The target is a copper chaperone from Bacteroidota, possibly a single domain of the full protein.

Target sequence: MKYELTLDGMSCGHCVKAVEEALARVENIQVESVEIGRAIIASDNMMAVQAQISEELEEEGYPLKNAELH

Starting binder sequence: SAKTQAAMLAFMRIIIDSYKKNGKVVFSEKDKKYVDAISKALGMSKDELEKMFNNIMKEAGDDLSESAVDEAMVKQMSFETQQRFNAAIKALA

A model of the two together, with the target as the first chain:
Amino acid sequence: MKYELTLDGMSCGHCVKAVEEALARVENIQVESVEIGRAIIASDNMMAVQAQISEELEEEGYPLKNAELH
Amino acid sequence: SAKTQAAMLAFMRIIIDSYKKNGKVVFSEKDKKYVDAISKALGMSKDELEKMFNNIMKEAGDDLSESAVDEAMVKQMSFETQQRFNAAIKALA
């Protein structure tokens, strides 16, 4: 299933690359797109991976504010 | 982490198996550590948890697969509830 992530703290284009690299470290997801303030990912086990997504994004300074079905 | 993912899948299996066996989610004494941790994290009683997970299982429909239940959890839980639930599962892992 595809999920829309809402991210905080993203104000410029170089933030997009940092978020892309953070999400690439998360196992068992496919990153479809990243733009300022949001990302689209695919996962079959969103509840199981959400903690790692949140941790990686928070470490980069872009806390996850919402995740919902796309 | 792999341990957190395994704990989440183990909990999903608990509620799926209960639903298949009983026609509803019912927690038994063997589930106590999950129930206690989740109850504390969400501020919900055992009965309220059973009701919430029953609604989730109804949303998942006839598929009753882990992926269908996962999708239903995302639909039925607010994002804040999802985060608190994940924290409880992580603490059990």

Nothing here was tested in the laboratory: the structures and all changes in binding come from computation.

Q: What happens with the swap Glu71→Asp in helix 4 of the binder?

A: The variant is a poorer predicted binder than the reference, meaning the best design so far, here the starting one. Glu71 rests against the target's Met1 and Leu69. Asp, one carbon shorter with the same charge, keeps Met1, loses Leu69 and forms a hydrogen bond to the target's Tyr3. These contacts alone do not explain the loss. Glu71 stays.

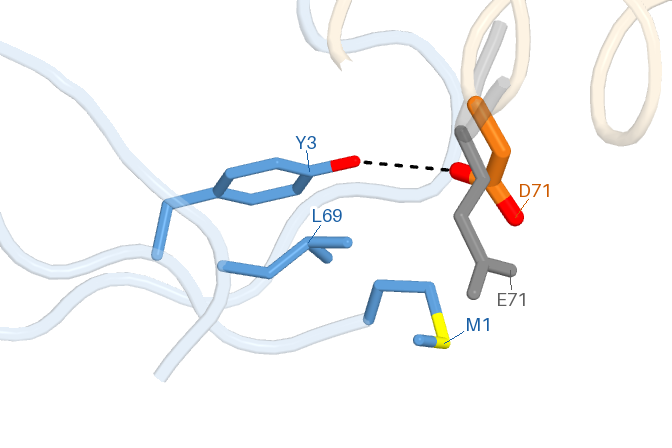
Glu71→Asp beside target Met1, Tyr3 and Leu69, with the old side chain in gray, the new one in orange and target residues in blue. The close-ups each come from a single predicted structure, whose polar contacts are dashed; the text follows the consensus of the predictions, so the two can differ.

Q: How does Gln5→Arg, in the binder's helix 1, compare?

A: The calculation sees no real difference. Gln5 hydrogen-bonds to the target's Asn28 and lies against its Ala48. The longer, positively charged Arg keeps only the Ala48 contact, which suggests that the bond to Asn28 is dispensable here. The reference keeps Gln5.

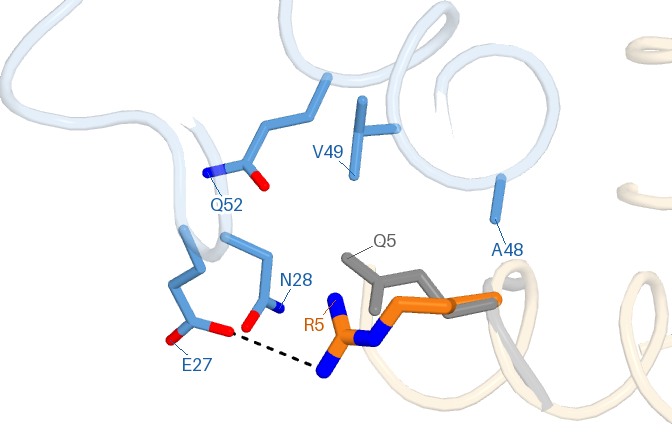
Gln5→Arg with target Glu27, Asn28, Ala48, Val49 and Gln52.

Q: What comes of pairing Ser67→Arg with Glu71→Ala, both in binder helix 4?

A: Predicted binding stays about level. Ser67 only grazes the target's Asp44, whereas Arg lies against it and forms a salt bridge. Ala71 still touches target Met1 but no longer reaches Leu69. A gain may be offsetting a loss, or neither swap may matter much. Neither is carried forward.

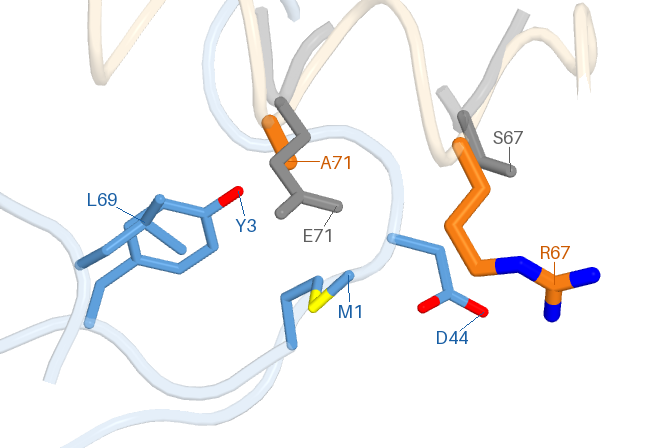
Ser67→Arg and Glu71→Ala with target Met1, Tyr3, Asp44 and Leu69.

Q: What does Asp70→Phe do in the same binder helix?

A: It brings a large predicted loss. Asp70 sits against the target's Asn45, Met46 and Met47 and hydrogen-bonds to the backbone of Met46 and Met47, where a target helix begins. Backbone NH groups are exposed at the start of a helix, and a small, negative side chain suits them well. Phe is bulky and cannot make such bonds, a likely cause, although the variant yields no reliable bound structure to inspect. Asp70 remains.

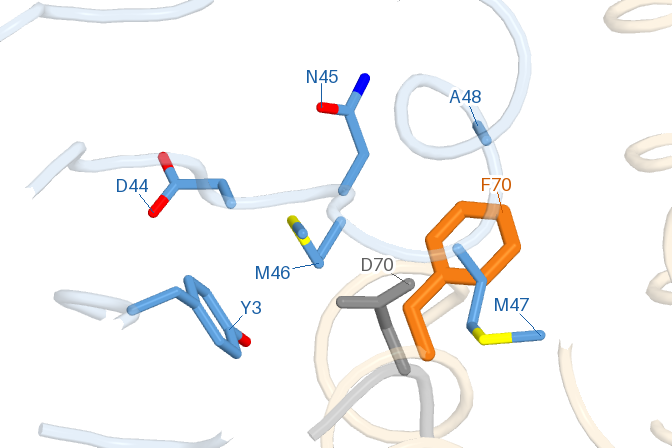
Asp70→Phe near target Asn45, Met46, Met47 and Ala48.

Q: And if the binder takes Asp70→Asn together with Gln82→Leu in helix 5?

A: This variant is strongly disfavored by the calculation, and its position on the target is uncertain. Asn has nearly the shape of Asp but lacks the charge. Gln82 touches the target's Met47 and hydrogen-bonds to its Gln50, a bond that Leu cannot offer. Either swap or both could be responsible, and both are dropped.

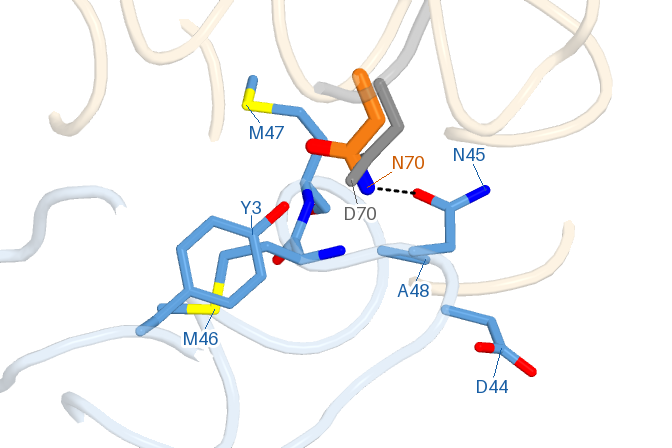
Asp70→Asn near target Asn45, Met46, Met47 and Ala48.

Q: How does the binder fare with Asp70→Val alone?

A: It is a poorer predicted binder. Val still lies against the target's Asn45 and Met46, but the Met47 contact and the backbone hydrogen bonds disappear. A small hydrocarbon side chain apparently fits the space without supplying the polar partner that the target backbone needs. The reference is unchanged.

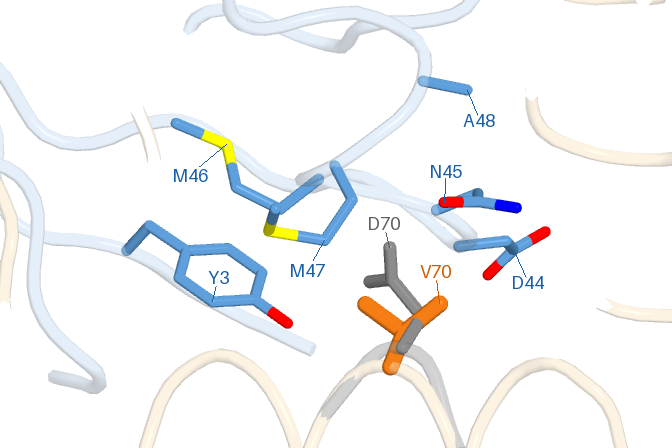
Asp70→Val with target Asn45, Met46, Met47 and Ala48.

Q: What about Leu9→Ile in binder helix 1, combined with Phe79→Tyr in helix 5?

A: The pair gives a predicted loss. Leu9 just brushes the target's Asn45, and Ile makes no lasting contact with the target. Phe79 lies along target Leu64, Lys65, Asn66 and Ala67. Tyr keeps all of these and adds a hydrogen bond to the Leu64 backbone. The contacts offer no clear reason for the loss, and it cannot be assigned to either swap. Both are set aside.

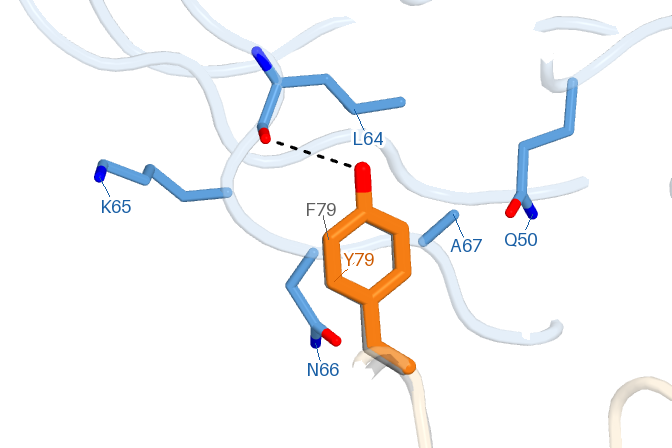
Phe79→Tyr with target Gln50, Leu64, Lys65, Asn66 and Ala67.

Q: What is the effect of Phe79→Met in the binder, with no other swap?

A: The calculation disfavors it. Met keeps the target's Leu64, Asn66 and Ala67 but trades Lys65 for Gln50, while binder Asn86 picks up a contact with target Met47. A flat, rigid ring may cover this stretch of the target better than a flexible chain does. Phe79 is retained.

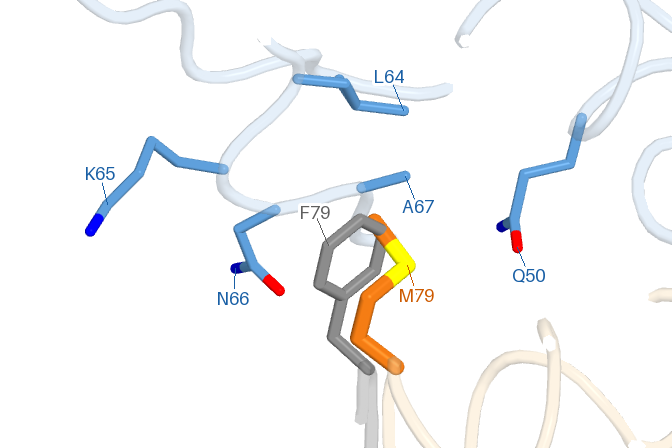
Phe79→Met with target Gln50, Leu64, Lys65, Asn66 and Ala67.

Q: Further along binder helix 5, what follows from Phe85→Asp?

A: The result is a far poorer predicted binder, with no dependable placement on the target. Phe85 presses on the target's Met47, as do binder Met8, Met73 and Val74. A charge among these nonpolar side chains would be costly to bury, and it might also unsettle the binder's own fold. Phe85 stays.

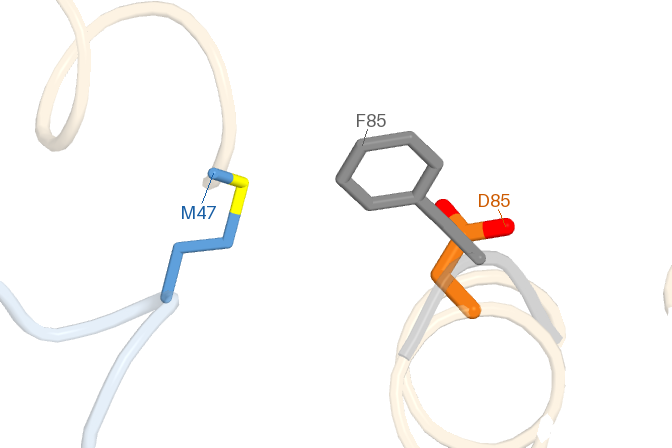
Phe85→Asp beside target Met47.

Q: Where does Val74→Met, in binder helix 4, leave the design?

A: It is favored by the calculation. Val74 contacts the target's Tyr3, Met46 and Met47. Met keeps these and also reaches target Ala67, so the longer nonpolar side chain probably fills this hydrophobic patch more completely. The variant with Met74 becomes the reference.

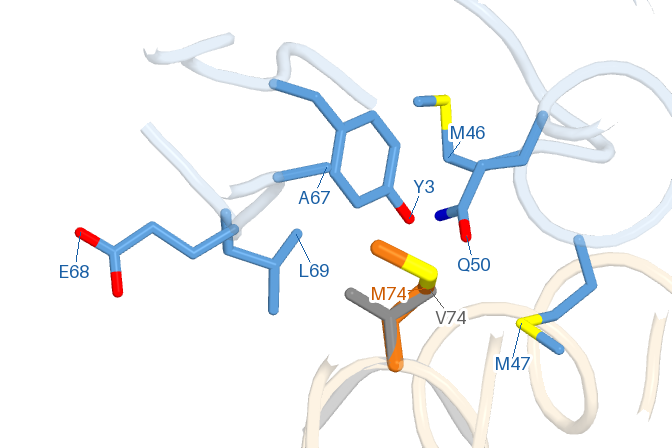
Val74→Met with target Tyr3, Met46, Met47 and Ala67.

Q: How do Asp70→Ile and Met73→Tyr work together in that binder helix?

A: They produce a predicted loss. Ile70 touches the target's Met1, Asn45 and Met47 but makes no backbone hydrogen bonds. Tyr73 lies on target Met47, as Met73 does. Elsewhere, binder Asn86 gains target Ala51, while binder Ser67, Met74 and Lys75 lose their packing against target Asp44, Met47 and Leu69, respectively. The missing bonds fit the other results at position 70, though Tyr73 may share the blame. Neither swap is kept.

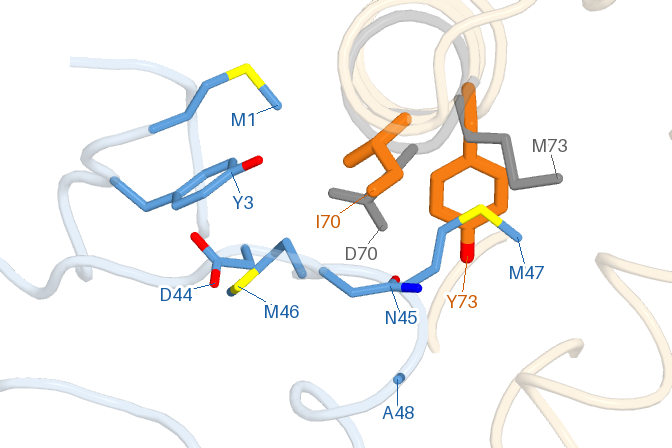
Asp70→Ile and Met73→Tyr with target Met1, Asn45, Met46 and Met47.

Q: What does Met12→Gln, in binder helix 1, change?

A: It makes a better predicted binder. Met12 hardly reaches the target's Met47, whereas the amide of Gln hydrogen-bonds to target Asn45. Binder Gln5 also gains a bond to the backbone of target Glu27, and binder Lys90 settles against target Glu55. In exchange, binder Ser67, Asp70 and Glu71 stop packing against target Asp44, Met47 and Met1, respectively. A polar side chain seems to suit a position facing this polar loop. Gln12 joins Met74 in the reference.

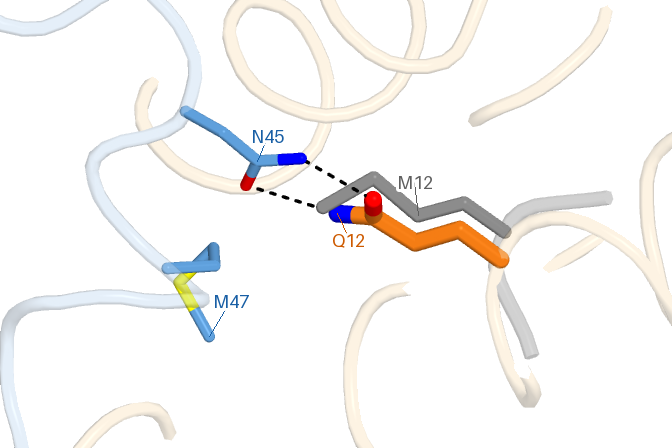
Met12→Gln with target Asn45 and Met47.

Q: How is Lys75→Arg in binder helix 4 received?

A: The calculation is indifferent to it. Both side chains are long and positively charged, and both lie against the target's Leu69, so the interface changes little. Lys75 remains.

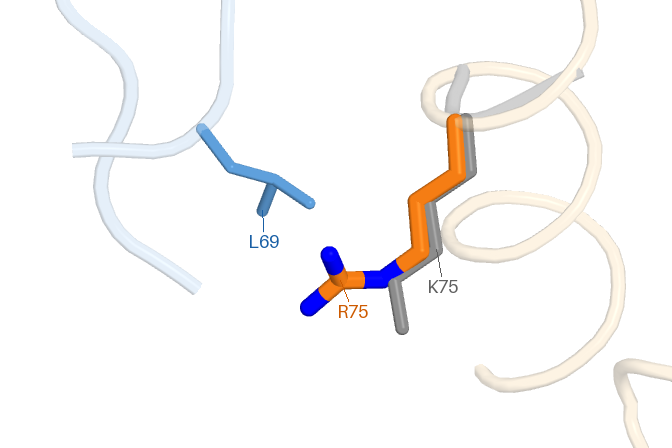
Lys75→Arg beside target Leu69.

Q: What results from Glu71→Lys in binder helix 4 plus Asn86→Thr in helix 5?

A: Together they bring a predicted gain. In the current reference, Glu71 only skims the target's Met1, Tyr3 and Leu69, while Lys rests on Met1. Thr86 gives up the hydrogen bond from Asn86 to target Gln50 and instead touches target Met47. Binder Lys90 shifts its packing from target Glu55 to Ala51, keeping its salt bridge to Glu55. Added nonpolar contact may help, as may a positive charge facing an acidic target, but neither swap can be credited alone. Both enter the reference.

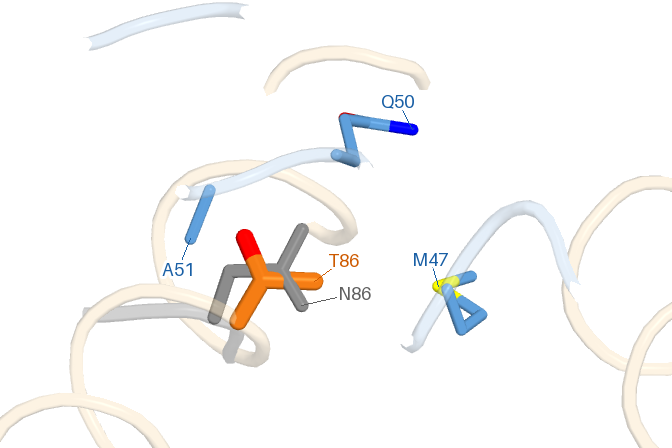
Asn86→Thr with target Met47, Gln50 and Ala51.

Q: What happens when the binder carries Asp70→Pro?

A: This swap is disfavored by the calculation. Pro touches the target's Asn45 and Met47, but its ring cannot hydrogen-bond to the backbone of Met46 and Met47 as Asp does. Binder Ser67 also loses its bond to the backbone of target Asp44. The lost polar pairing is again the likely cost, and Pro may strain the binder helix too. Asp70 is kept.

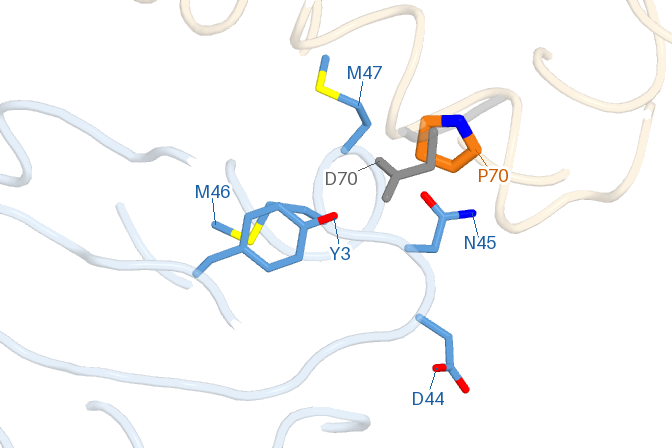
Asp70→Pro with target Asp44, Asn45, Met46 and Met47.

Q: At the binder's N-terminus, what does Ser1→Asn do?

A: Predicted binding is essentially unchanged. The backbone of Ser1 hydrogen-bonds to the target's Gln52. With Asn, that bond moves to target Glu27, and the residue rests against Gln52. A chain end can probably adopt either arrangement at little cost. Ser1 stays.

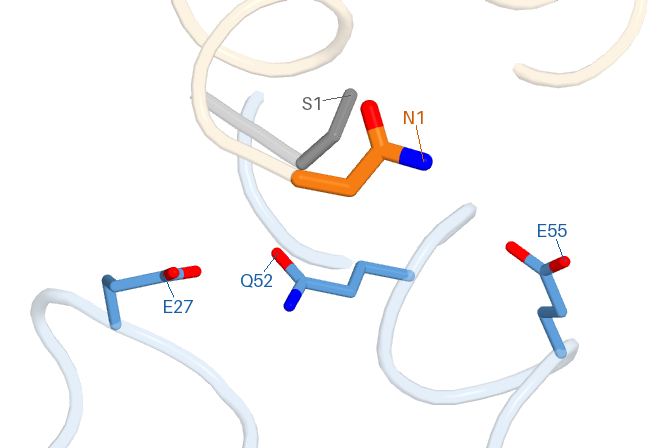
Ser1→Asn with target Glu27, Gln52 and Glu55.

Q: How does the combination of Ala2→Ile in binder helix 1 and Lys71→Asn in helix 4 turn out?

A: It is neither a predicted gain nor a loss. Ala2 is at the fringe of the target's Glu27, and Ile only brushes Glu27 and Asn28. Asn71 exchanges the contact with target Met1 for a hydrogen bond to Tyr3. Binder Asp70 regains its packing on target Met47, while binder Met74 loses target Ala67. The level outcome hints that Lys is not essential at position 71. Neither swap is adopted.

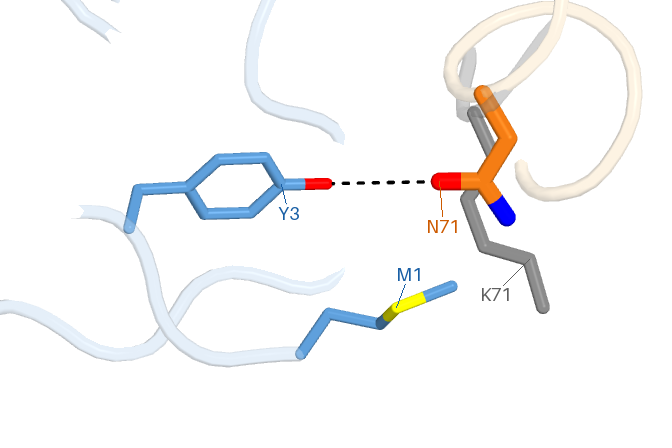
Lys71→Asn with target Met1 and Tyr3.

Q: What is the outcome of Ser67→Gly in binder helix 4?

A: The calculation rates it about equal to the reference. Ser67 hydrogen-bonds to the backbone of the target's Asp44, while Gly, having no side chain, makes only glancing contact. That bond appears to contribute little. Ser67 is retained.

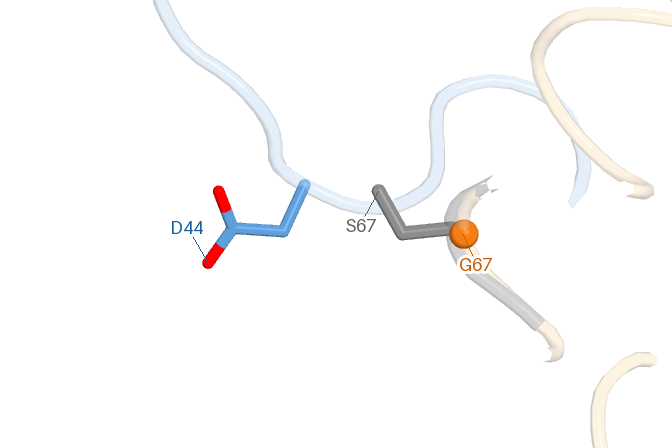
Ser67→Gly beside target Asp44.

The best design overall carries Met12→Gln, Glu71→Lys, Val74→Met and Asn86→Thr. It is a far better predicted binder than the starting design, and its interface is modelled with confidence.

Final binder sequence: SAKTQAAMLAFQRIIIDSYKKNGKVVFSEKDKKYVDAISKALGMSKDELEKMFNNIMKEAGDDLSESAVDKAMMKQMSFETQQRFTAAIKALA

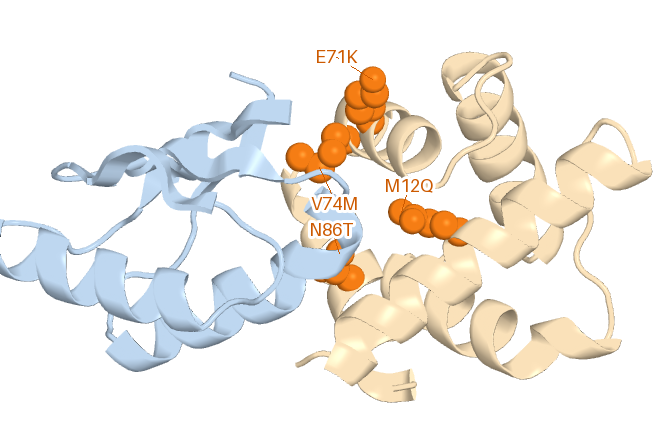
The whole final complex, with the target in pale blue, the binder in pale orange and the side chains that differ from the start as orange spheres.

For this target, the predictions favor a largely nonpolar enclosure around its Met47, formed by binder Met8, Met73, Met74, Phe85 and Thr86, with Gln82 alongside. At binder position 74, they prefer the longer Met to Val against target Tyr3, Met46, Met47 and Ala67. At position 79, they favor Phe lying along target Leu64 to Ala67.

The favored polar partners are binder Asp70, bonded to the backbone of target Met46 and Met47, and binder Gln12, bonded to target Asn45. Binder Gln82 and Lys90 pair with target Gln50 and Glu55, though their separate value is untested. Lys71 and Thr86 are favored as a pair, while binder positions 1, 2, 5, 67 and 75 appear tolerant of the swaps tried.

The predictions argue against replacing Asp70, putting a negative charge at position 85, exchanging Phe79 for Met, or shortening Glu71 to Asp. They also show that a new hydrogen bond or salt bridge does not by itself make a better predicted binder.